Nanobody design against UPF0102 protein UX10_C0037G0009

An arginine projects from a helix of UPF0102 protein UX10_C0037G0009, from Candidatus Magasanikbacteria, near a phenylalanine and a histidine. Beside this helix runs an arginine-rich strand, and together they form the binding site. All structures and binding outcomes here are computed, and none has been measured.

Target: MLGAYGENLAAEFLLRHGFQILARNFRARGAELDIIARKEDALYFVEVKTRSGVSYGAPESAIHYYKQQHMRFAAQIFLARNPSYADNEMHLSSVAVGVDSAARRVRLRFFRDLG

Starting nanobody: QVQLQESGGGLVQAGSSLRLACAATGSTSNINYMGWYRQAPGKQRGMVAIITKNGKPEYADSVKGRFTISRDNAKNTVYLQMNSLKPEDTATYYCHAGEKFTPNANFVVDIYWGQGTQVTVSS

This is the structural model for those sequences.
């Protein structure tokens, strides 16, 4: 499936760039995060978006706000369950995966901080 | 744009060897790593072996000790020597290449795939 393919590529992409994957598909009451990763003293709570095609639509600011709050809630639950990470710097991040099947090319864009 | 062309697949008996090759052409100056993934029917595509420009290889656990990846930087070609082949190695093998990563807190990487070459290992 396209989404699972994109998440696997995103995880491999992060690993090659020195991240440690702490969790994938983290789910807890009303919260979800695709990837939770660590690099040095920082945590990254990552949403992965996979698309075949070109458009990222407006109104992105309103969607960003609610999505970021949802991610923030999920991050809080993860930290409550894993207090050893409480002092780490934290980032709400995304990986955009664009699939161009005709060119047999995939473009991955990592955004460290949403907002 | 990078194009990848695989060769060397085929039908062999269990215990046999095969050598795959993949040549990269086009805009190849930024290729940082090359390697091989495989996909059996009904399964997701998985990493087999990857090698960087500096020659450091990485292998999936299932092929360590049996497969060897190597690279000829002058020819932009990667090879996979597959020894002691097993029926579970049967898959379409895809050449894979990644371009150099753009530095900063935000990263961009382009990844390319070949068309695939079939390896079939009969018992």

Numbering is sequential along each chain. The helix arginine is target Arg16, which meets binder Tyr33 in CDR1 and Ile50 in CDR2. Binder Phe107, Val109 and Ile111 in CDR3, followed by framework Trp113, pair backbone to backbone with target Phe110, Leu108, Val106 and Arg104. Each mutant is built from and compared with the reference, the best design so far.

Introducing asparagine 106 to phenylalanine and phenylalanine 107 to isoleucine in the binder is expected to lower affinity. Binder Asn106 lies against target Phe111 and hydrogen-bonds to the Arg112 backbone. Phenylalanine cannot make that bond and meets target Arg109 instead. Binder Ile107 gains packing with target Phe13 and Phe110, apparently without compensating.

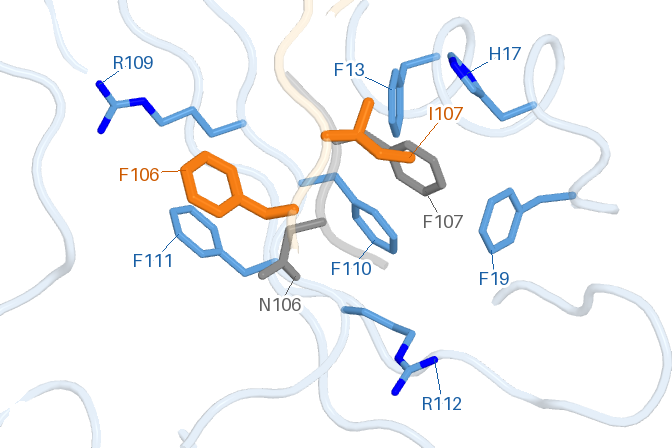
Binder phenylalanine 107 to isoleucine and asparagine 106 to phenylalanine, old side chains gray and new ones orange, with target Phe13, Phe110, Phe111 and Arg112 in blue. These views use one predicted model apiece and draw its polar contacts as dashes; a bond that most other predictions lack is treated as absent in the text.

In the mutant combining tyrosine 33 to isoleucine, aspartate 110 to glutamate and tyrosine 112 to glutamate, the binder's predicted hold is far weaker. The original residues meet target Arg16, Arg107 and Arg105 respectively, but the mutant cannot be placed reliably. Removing two aromatic rings from beside arginines may cost more than added negative charge returns.

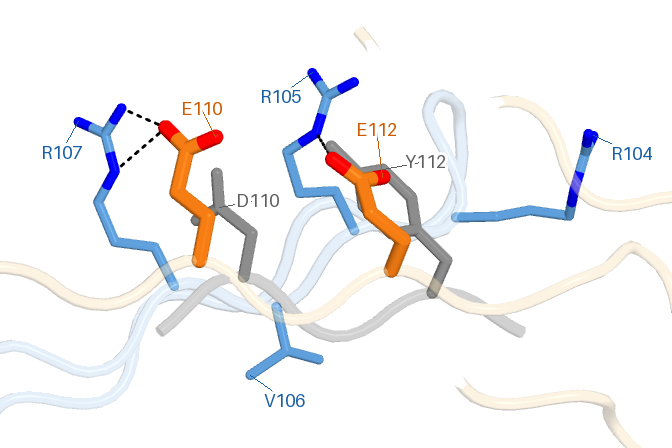
Binder aspartate 110 to glutamate and tyrosine 112 to glutamate, with target Arg105 and Arg107.

Modelling tyrosine 33 to asparagine, aspartate 110 to serine and isoleucine 111 to serine suggests much poorer binding. Again no dependable structure emerges. Binder Ile111 normally rests on target Val106 and Leu108, a hydrophobic surface that serine would cover poorly, though the other edits may share the blame.

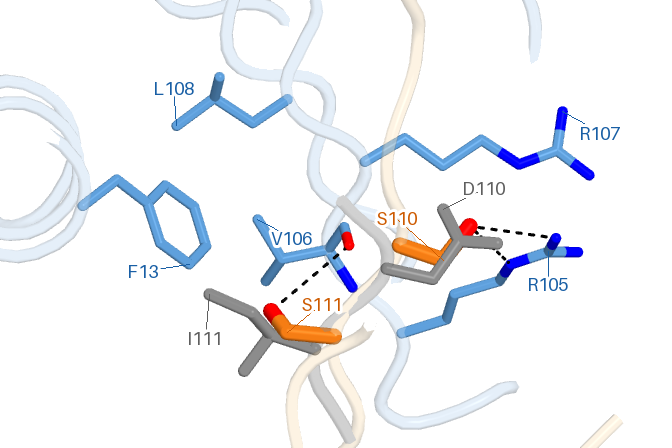
Binder isoleucine 111 to serine and aspartate 110 to serine, with target Val106, Arg107 and Leu108.

With isoleucine 50 to tryptophan, glycine 98 to threonine and alanine 105 to proline in place, the binder is predicted to outbind the reference. Binder Trp50 offers target Arg16 a broad aromatic face, while binder Thr98 makes no lasting contact. Where alanine only grazes the target, binder Pro105 packs against target Arg112 and forms a backbone hydrogen bond with it. Proline may also stiffen the loop. The contributions cannot be separated, and all three edits carry forward.

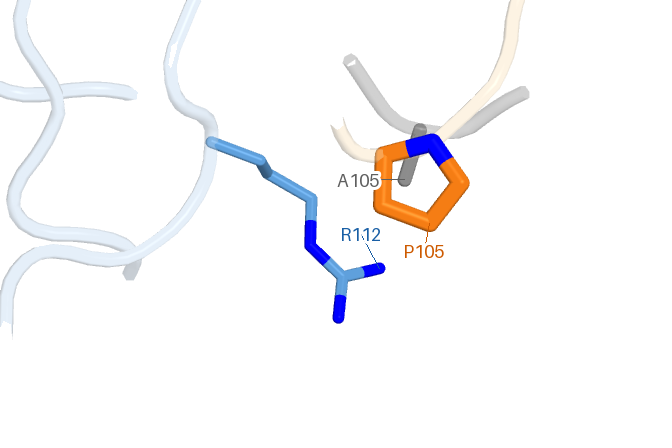
Binder alanine 105 to proline, with target Arg112.

Predicted affinity for the mutant with tryptophan 50 to isoleucine and isoleucine 111 to lysine drops sharply. Binder positions 33 and 50 both lose packing against target Arg16. Binder Lys111 keeps its backbone bond and gains a salt bridge to target Glu12, but placing a charge beside target Leu108 may be costly.

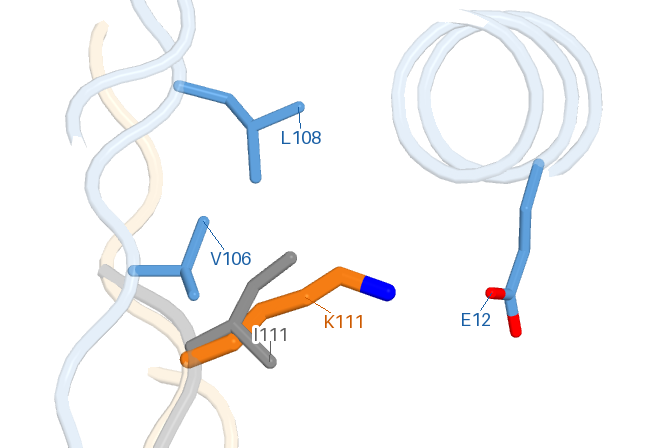
Binder isoleucine 111 to lysine, with target Glu12, Val106 and Leu108.

When tyrosine 33 to histidine, asparagine 106 to phenylalanine and tyrosine 112 to tryptophan are included, the binder is expected to underperform the reference. The new rings keep their respective target partners, Arg16, Phe111 and Arg105. However, the hydrogen bonds from binder Tyr33 and Asn106 to the target backbone disappear, as does the packing of binder Pro105, plausibly explaining the decline.

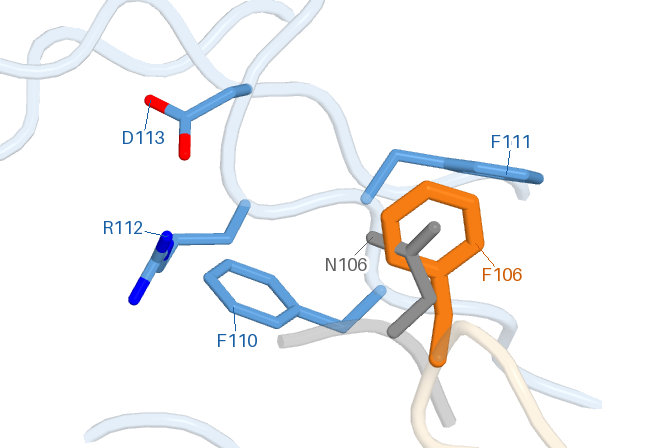
Binder asparagine 106 to phenylalanine, with target Phe111 and Arg112.

Combining proline 105 to methionine, phenylalanine 107 to isoleucine and valine 108 to tryptophan is expected to lower affinity. The bulky binder Trp108 reaches beyond the strand to target Tyr56 and Ala96. Meanwhile, binder positions 105 to 107 lose their hydrogen bonds to target Arg112 and Phe110, suggesting that extra surface does not replace the original strand pairing.

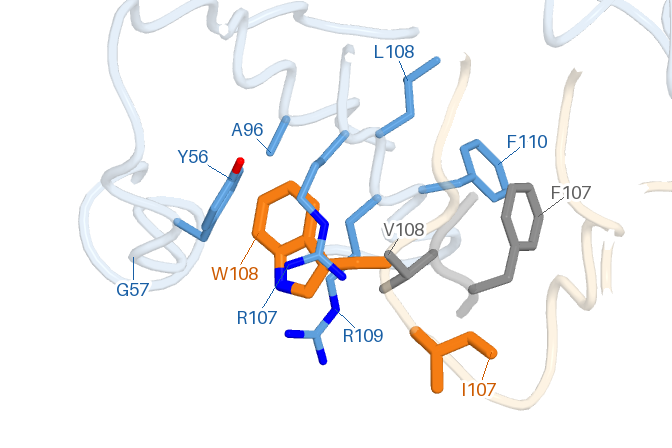
Binder valine 108 to tryptophan and phenylalanine 107 to isoleucine, with target Tyr56, Ala96, Arg109 and Phe110.

In the mutant with phenylalanine 101 to isoleucine, proline 103 to arginine and asparagine 106 to serine, the computed hold is weaker. Binder Phe101 touches target Phe13 and His17, whereas neither binder Ile101 nor Arg103 finds a stable partner. The shorter binder Ser106 bonds to the target Phe110 backbone, giving up Phe111 and Arg112. Either loss could matter.

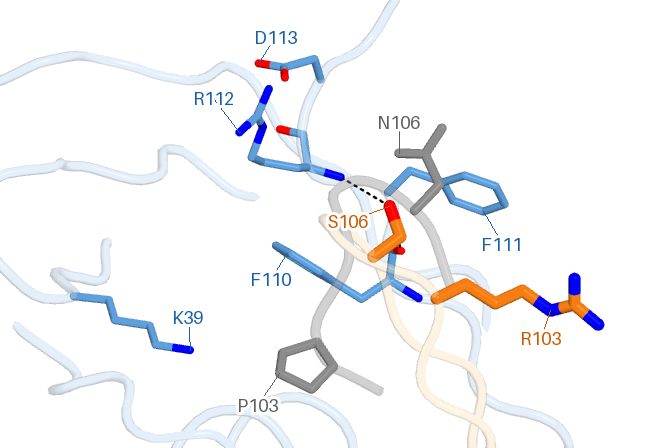
Binder asparagine 106 to serine and proline 103 to arginine, with target Phe110, Phe111 and Arg112.

Modelling proline 105 to lysine, aspartate 110 to phenylalanine and isoleucine 111 to tyrosine suggests far poorer binding. Binder Lys105 brings positive charge close to target Arg112, and binder Phe110 replaces the salt bridge to target Arg107 with packing. Binder Tyr111 retains its strand contacts, so an unfavorable charge balance is a reasonable suspect.

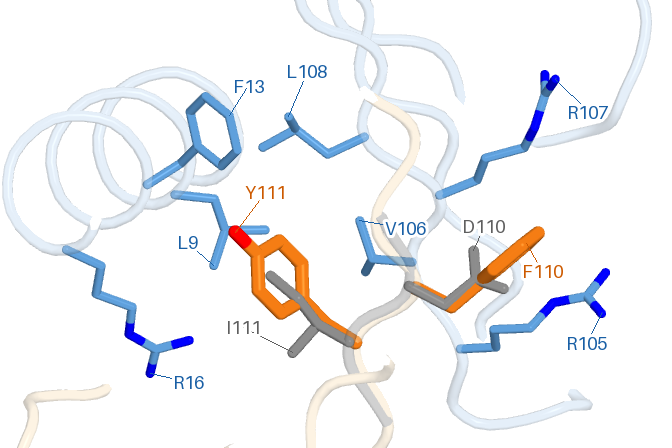
Binder isoleucine 111 to tyrosine and aspartate 110 to phenylalanine, with target Arg105 through Leu108.

With aspartate 110 to leucine and tyrosine 112 to phenylalanine in place, the binder is predicted to roughly match the reference. Binder Leu110 lies against target Arg107 without a salt bridge, and binder Phe112 still covers target Arg105. Arginine has a hydrocarbon stem that can accept nonpolar partners, which may make the bridge dispensable here. Neither edit is kept.

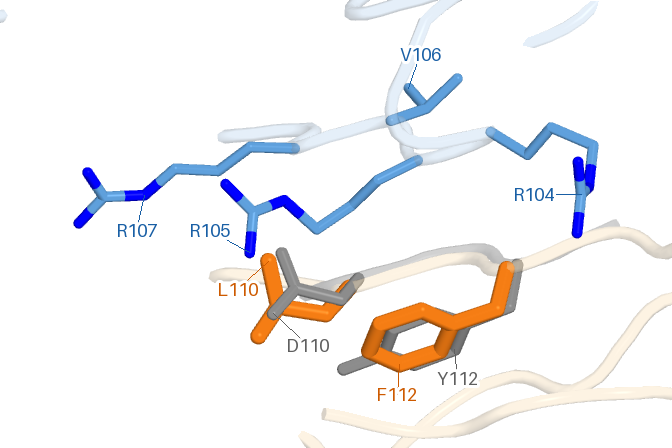
Binder aspartate 110 to leucine and tyrosine 112 to phenylalanine, with target Arg105 and Arg107.

Predicted affinity for the mutant with tryptophan 50 to isoleucine and proline 57 to threonine goes down. Binder Ile50 scarcely reaches target Arg16, and binder position 57 has no consistent target contact in either form. Losing the ring against the arginine is the visible explanation, although replacing proline could alter CDR2 indirectly.

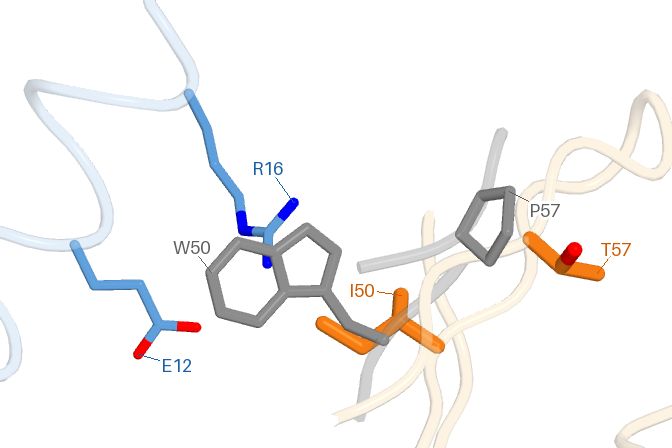
Binder tryptophan 50 to isoleucine and proline 57 to threonine, with target Glu12 and Arg16.

When proline 103 to valine and isoleucine 111 to leucine are included, the binder is expected to track the reference closely. Binder Leu111 keeps the backbone bond to target Val106 while its packing shifts from target Leu108 to Leu9, one hydrophobic partner for another. Binder position 103 stays out of the interface. The reference is retained.

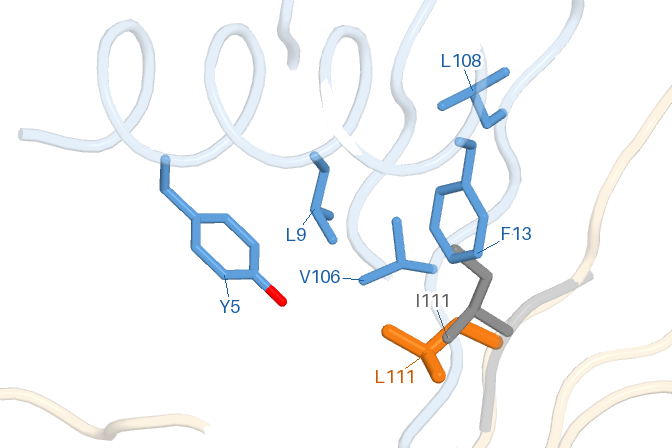
Binder isoleucine 111 to leucine, with target Leu9, Val106 and Leu108.

Introducing tyrosine 33 to arginine and proline 105 to leucine is expected to lower affinity greatly. Binder Arg33 loses tyrosine's hydrogen bond and sets a positive charge beside target Arg16, where repulsion is likely. Binder Leu105 still touches target Arg112 but lacks the backbone bond seen with proline.

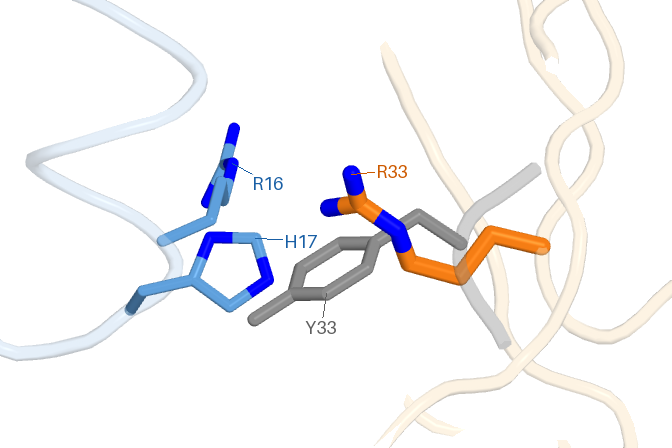
Binder tyrosine 33 to arginine, with target Arg16 and His17.

In the mutant with proline 105 to lysine, isoleucine 111 to tyrosine and tyrosine 112 to leucine, the modelled hold is weaker. Binder Tyr111 fits against target Leu9 and Leu108, and binder Leu112 stays on target Arg105, which gains a salt bridge from binder Glu99. Binder Lys105 only brushes target Arg112, and losing that anchor may outweigh the gains.

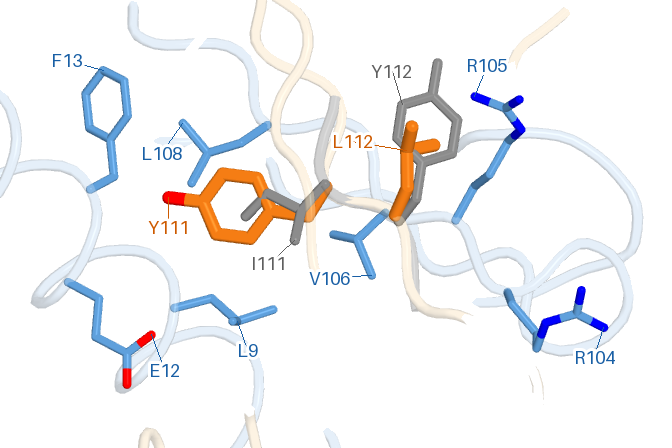
Binder isoleucine 111 to tyrosine and tyrosine 112 to leucine, with target Leu9, Arg105 and Leu108.

Modelling tryptophan 50 to isoleucine, threonine 98 to alanine and valine 108 to threonine suggests essentially unchanged binding. Binder Ile50 again falls short of target Arg16, but binder His96 now hydrogen-bonds to that arginine and joins Ala98 against target Phe13. These contacts, or binder Thr108 between target Arg107 and Arg109, may offset the missing ring. The edits are not adopted.

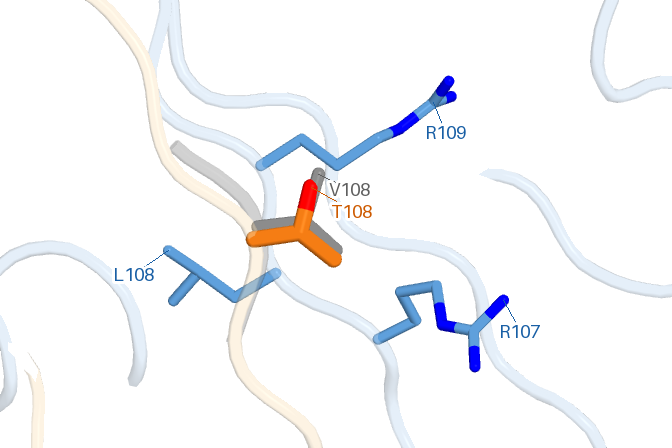
Binder valine 108 to threonine, with target Arg107, Leu108 and Arg109.

With histidine 96 to serine, lysine 100 to threonine and valine 108 to threonine in place, the binder is predicted to outbind the reference. Binder Thr108 keeps valine's branched shape and its contacts with target Arg107 and Arg109, adding a hydroxyl that may suit those polar neighbors. Binder Ser96 and Thr100 hardly engage the target, though removing a lysine could help near so many arginines. The contacts do not clearly explain the gain. All three edits carry forward.

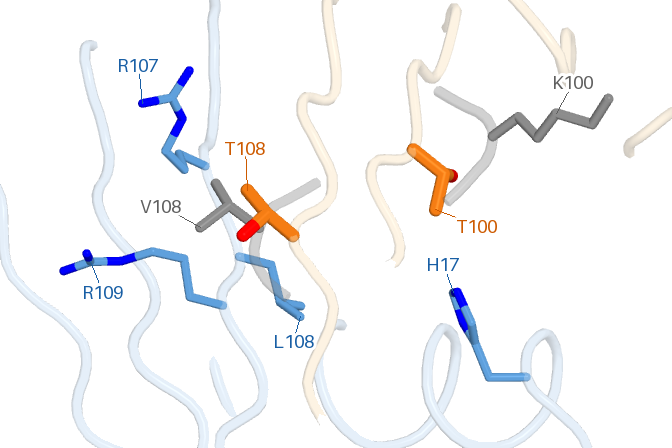
Binder valine 108 to threonine and lysine 100 to threonine, with target His17, Arg107 and Arg109.

Predicted affinity for the mutant with tryptophan 50 to aspartate, phenylalanine 107 to asparagine and aspartate 110 to tyrosine falls steeply. Binder Asp50 gains a salt bridge to target Arg16, while binder Tyr110 gives up the one to target Arg107. Binder Asn107 no longer reaches target His17, and binder Thr98 and Ile111 leave target Phe13. Reduced packing across the helix probably contributes.

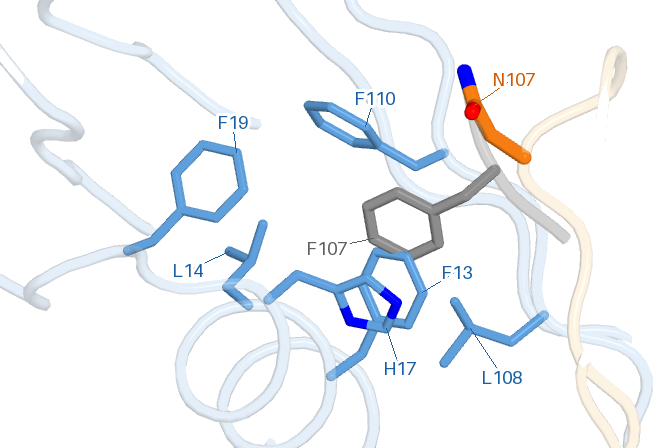
Binder phenylalanine 107 to asparagine, with target Phe13, His17 and Phe110.

When tyrosine 33 to tryptophan and proline 103 to serine are included, the binder is expected to outbind the reference. Binder Tyr33 rests on target Arg16 alone, whereas the larger tryptophan spans target Phe13, Arg16 and His17. Binder Ser103 makes no lasting contact, so the wider ring is the likelier cause, though it is not tested alone. Both edits are kept.

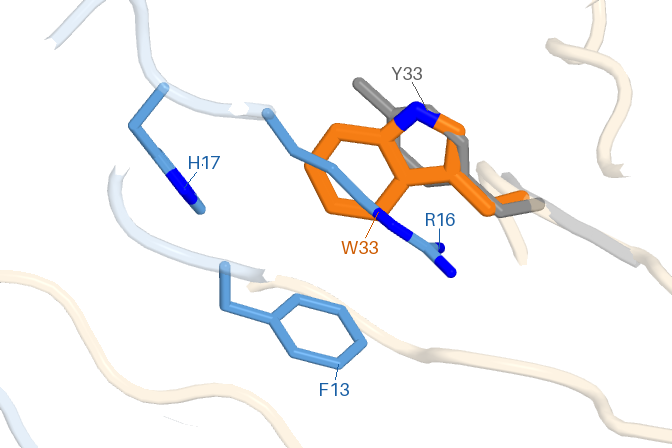
Binder tyrosine 33 to tryptophan, with target Phe13, Arg16 and His17.

This mutant is the best design overall, with a confidently modelled interface and far better predicted binding than the start. Its new residues are Trp33, Trp50, Ser96, Thr98, Thr100, Ser103, Pro105 and Thr108.

Final nanobody: QVQLQESGGGLVQAGSSLRLACAATGSTSNINWMGWYRQAPGKQRGMVAWITKNGKPEYADSVKGRFTISRDNAKNTVYLQMNSLKPEDTATYYCSATETFTSNPNFTVDIYWGQGTQVTVSS

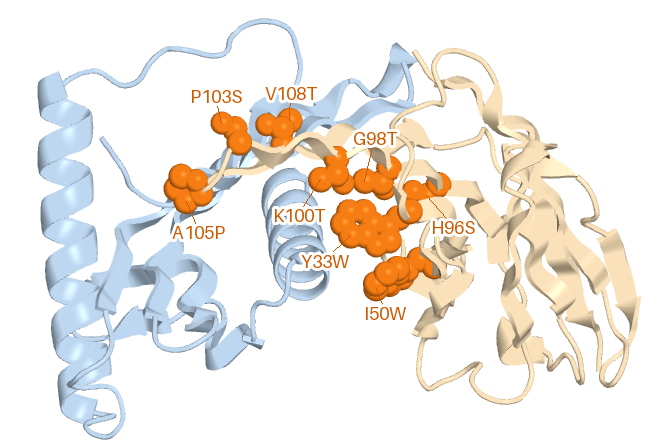
The final complex, with the target pale blue, the binder pale orange and side chains that differ from the start as orange spheres.

The predictions favor a binder that pairs with the target strand and covers the neighboring helix with aromatic rings. On the helix, that means tryptophan at binder positions 33 and 50 around target Arg16, with binder Phe107 bridging target His17 and Phe110. Along the strand, binder Pro105 and Asn106 hold the end at target Arg112, while binder Val109 and an isoleucine or leucine at 111 meet the hydrophobic side. Facing the strand's arginines, the favored binder residues are a compact threonine at 108, aspartate or leucine at 110, and tyrosine or phenylalanine at 112.

The predictions disfavor positive charge at binder positions 33, 105 and 111, small polar residues in place of Phe107 or Ile111, and edits that break hydrogen bonds to the target strand's backbone. New salt bridges do not rescue the mutants that also surrender packing. Because every mutant combines edits, these preferences for individual positions remain inferences.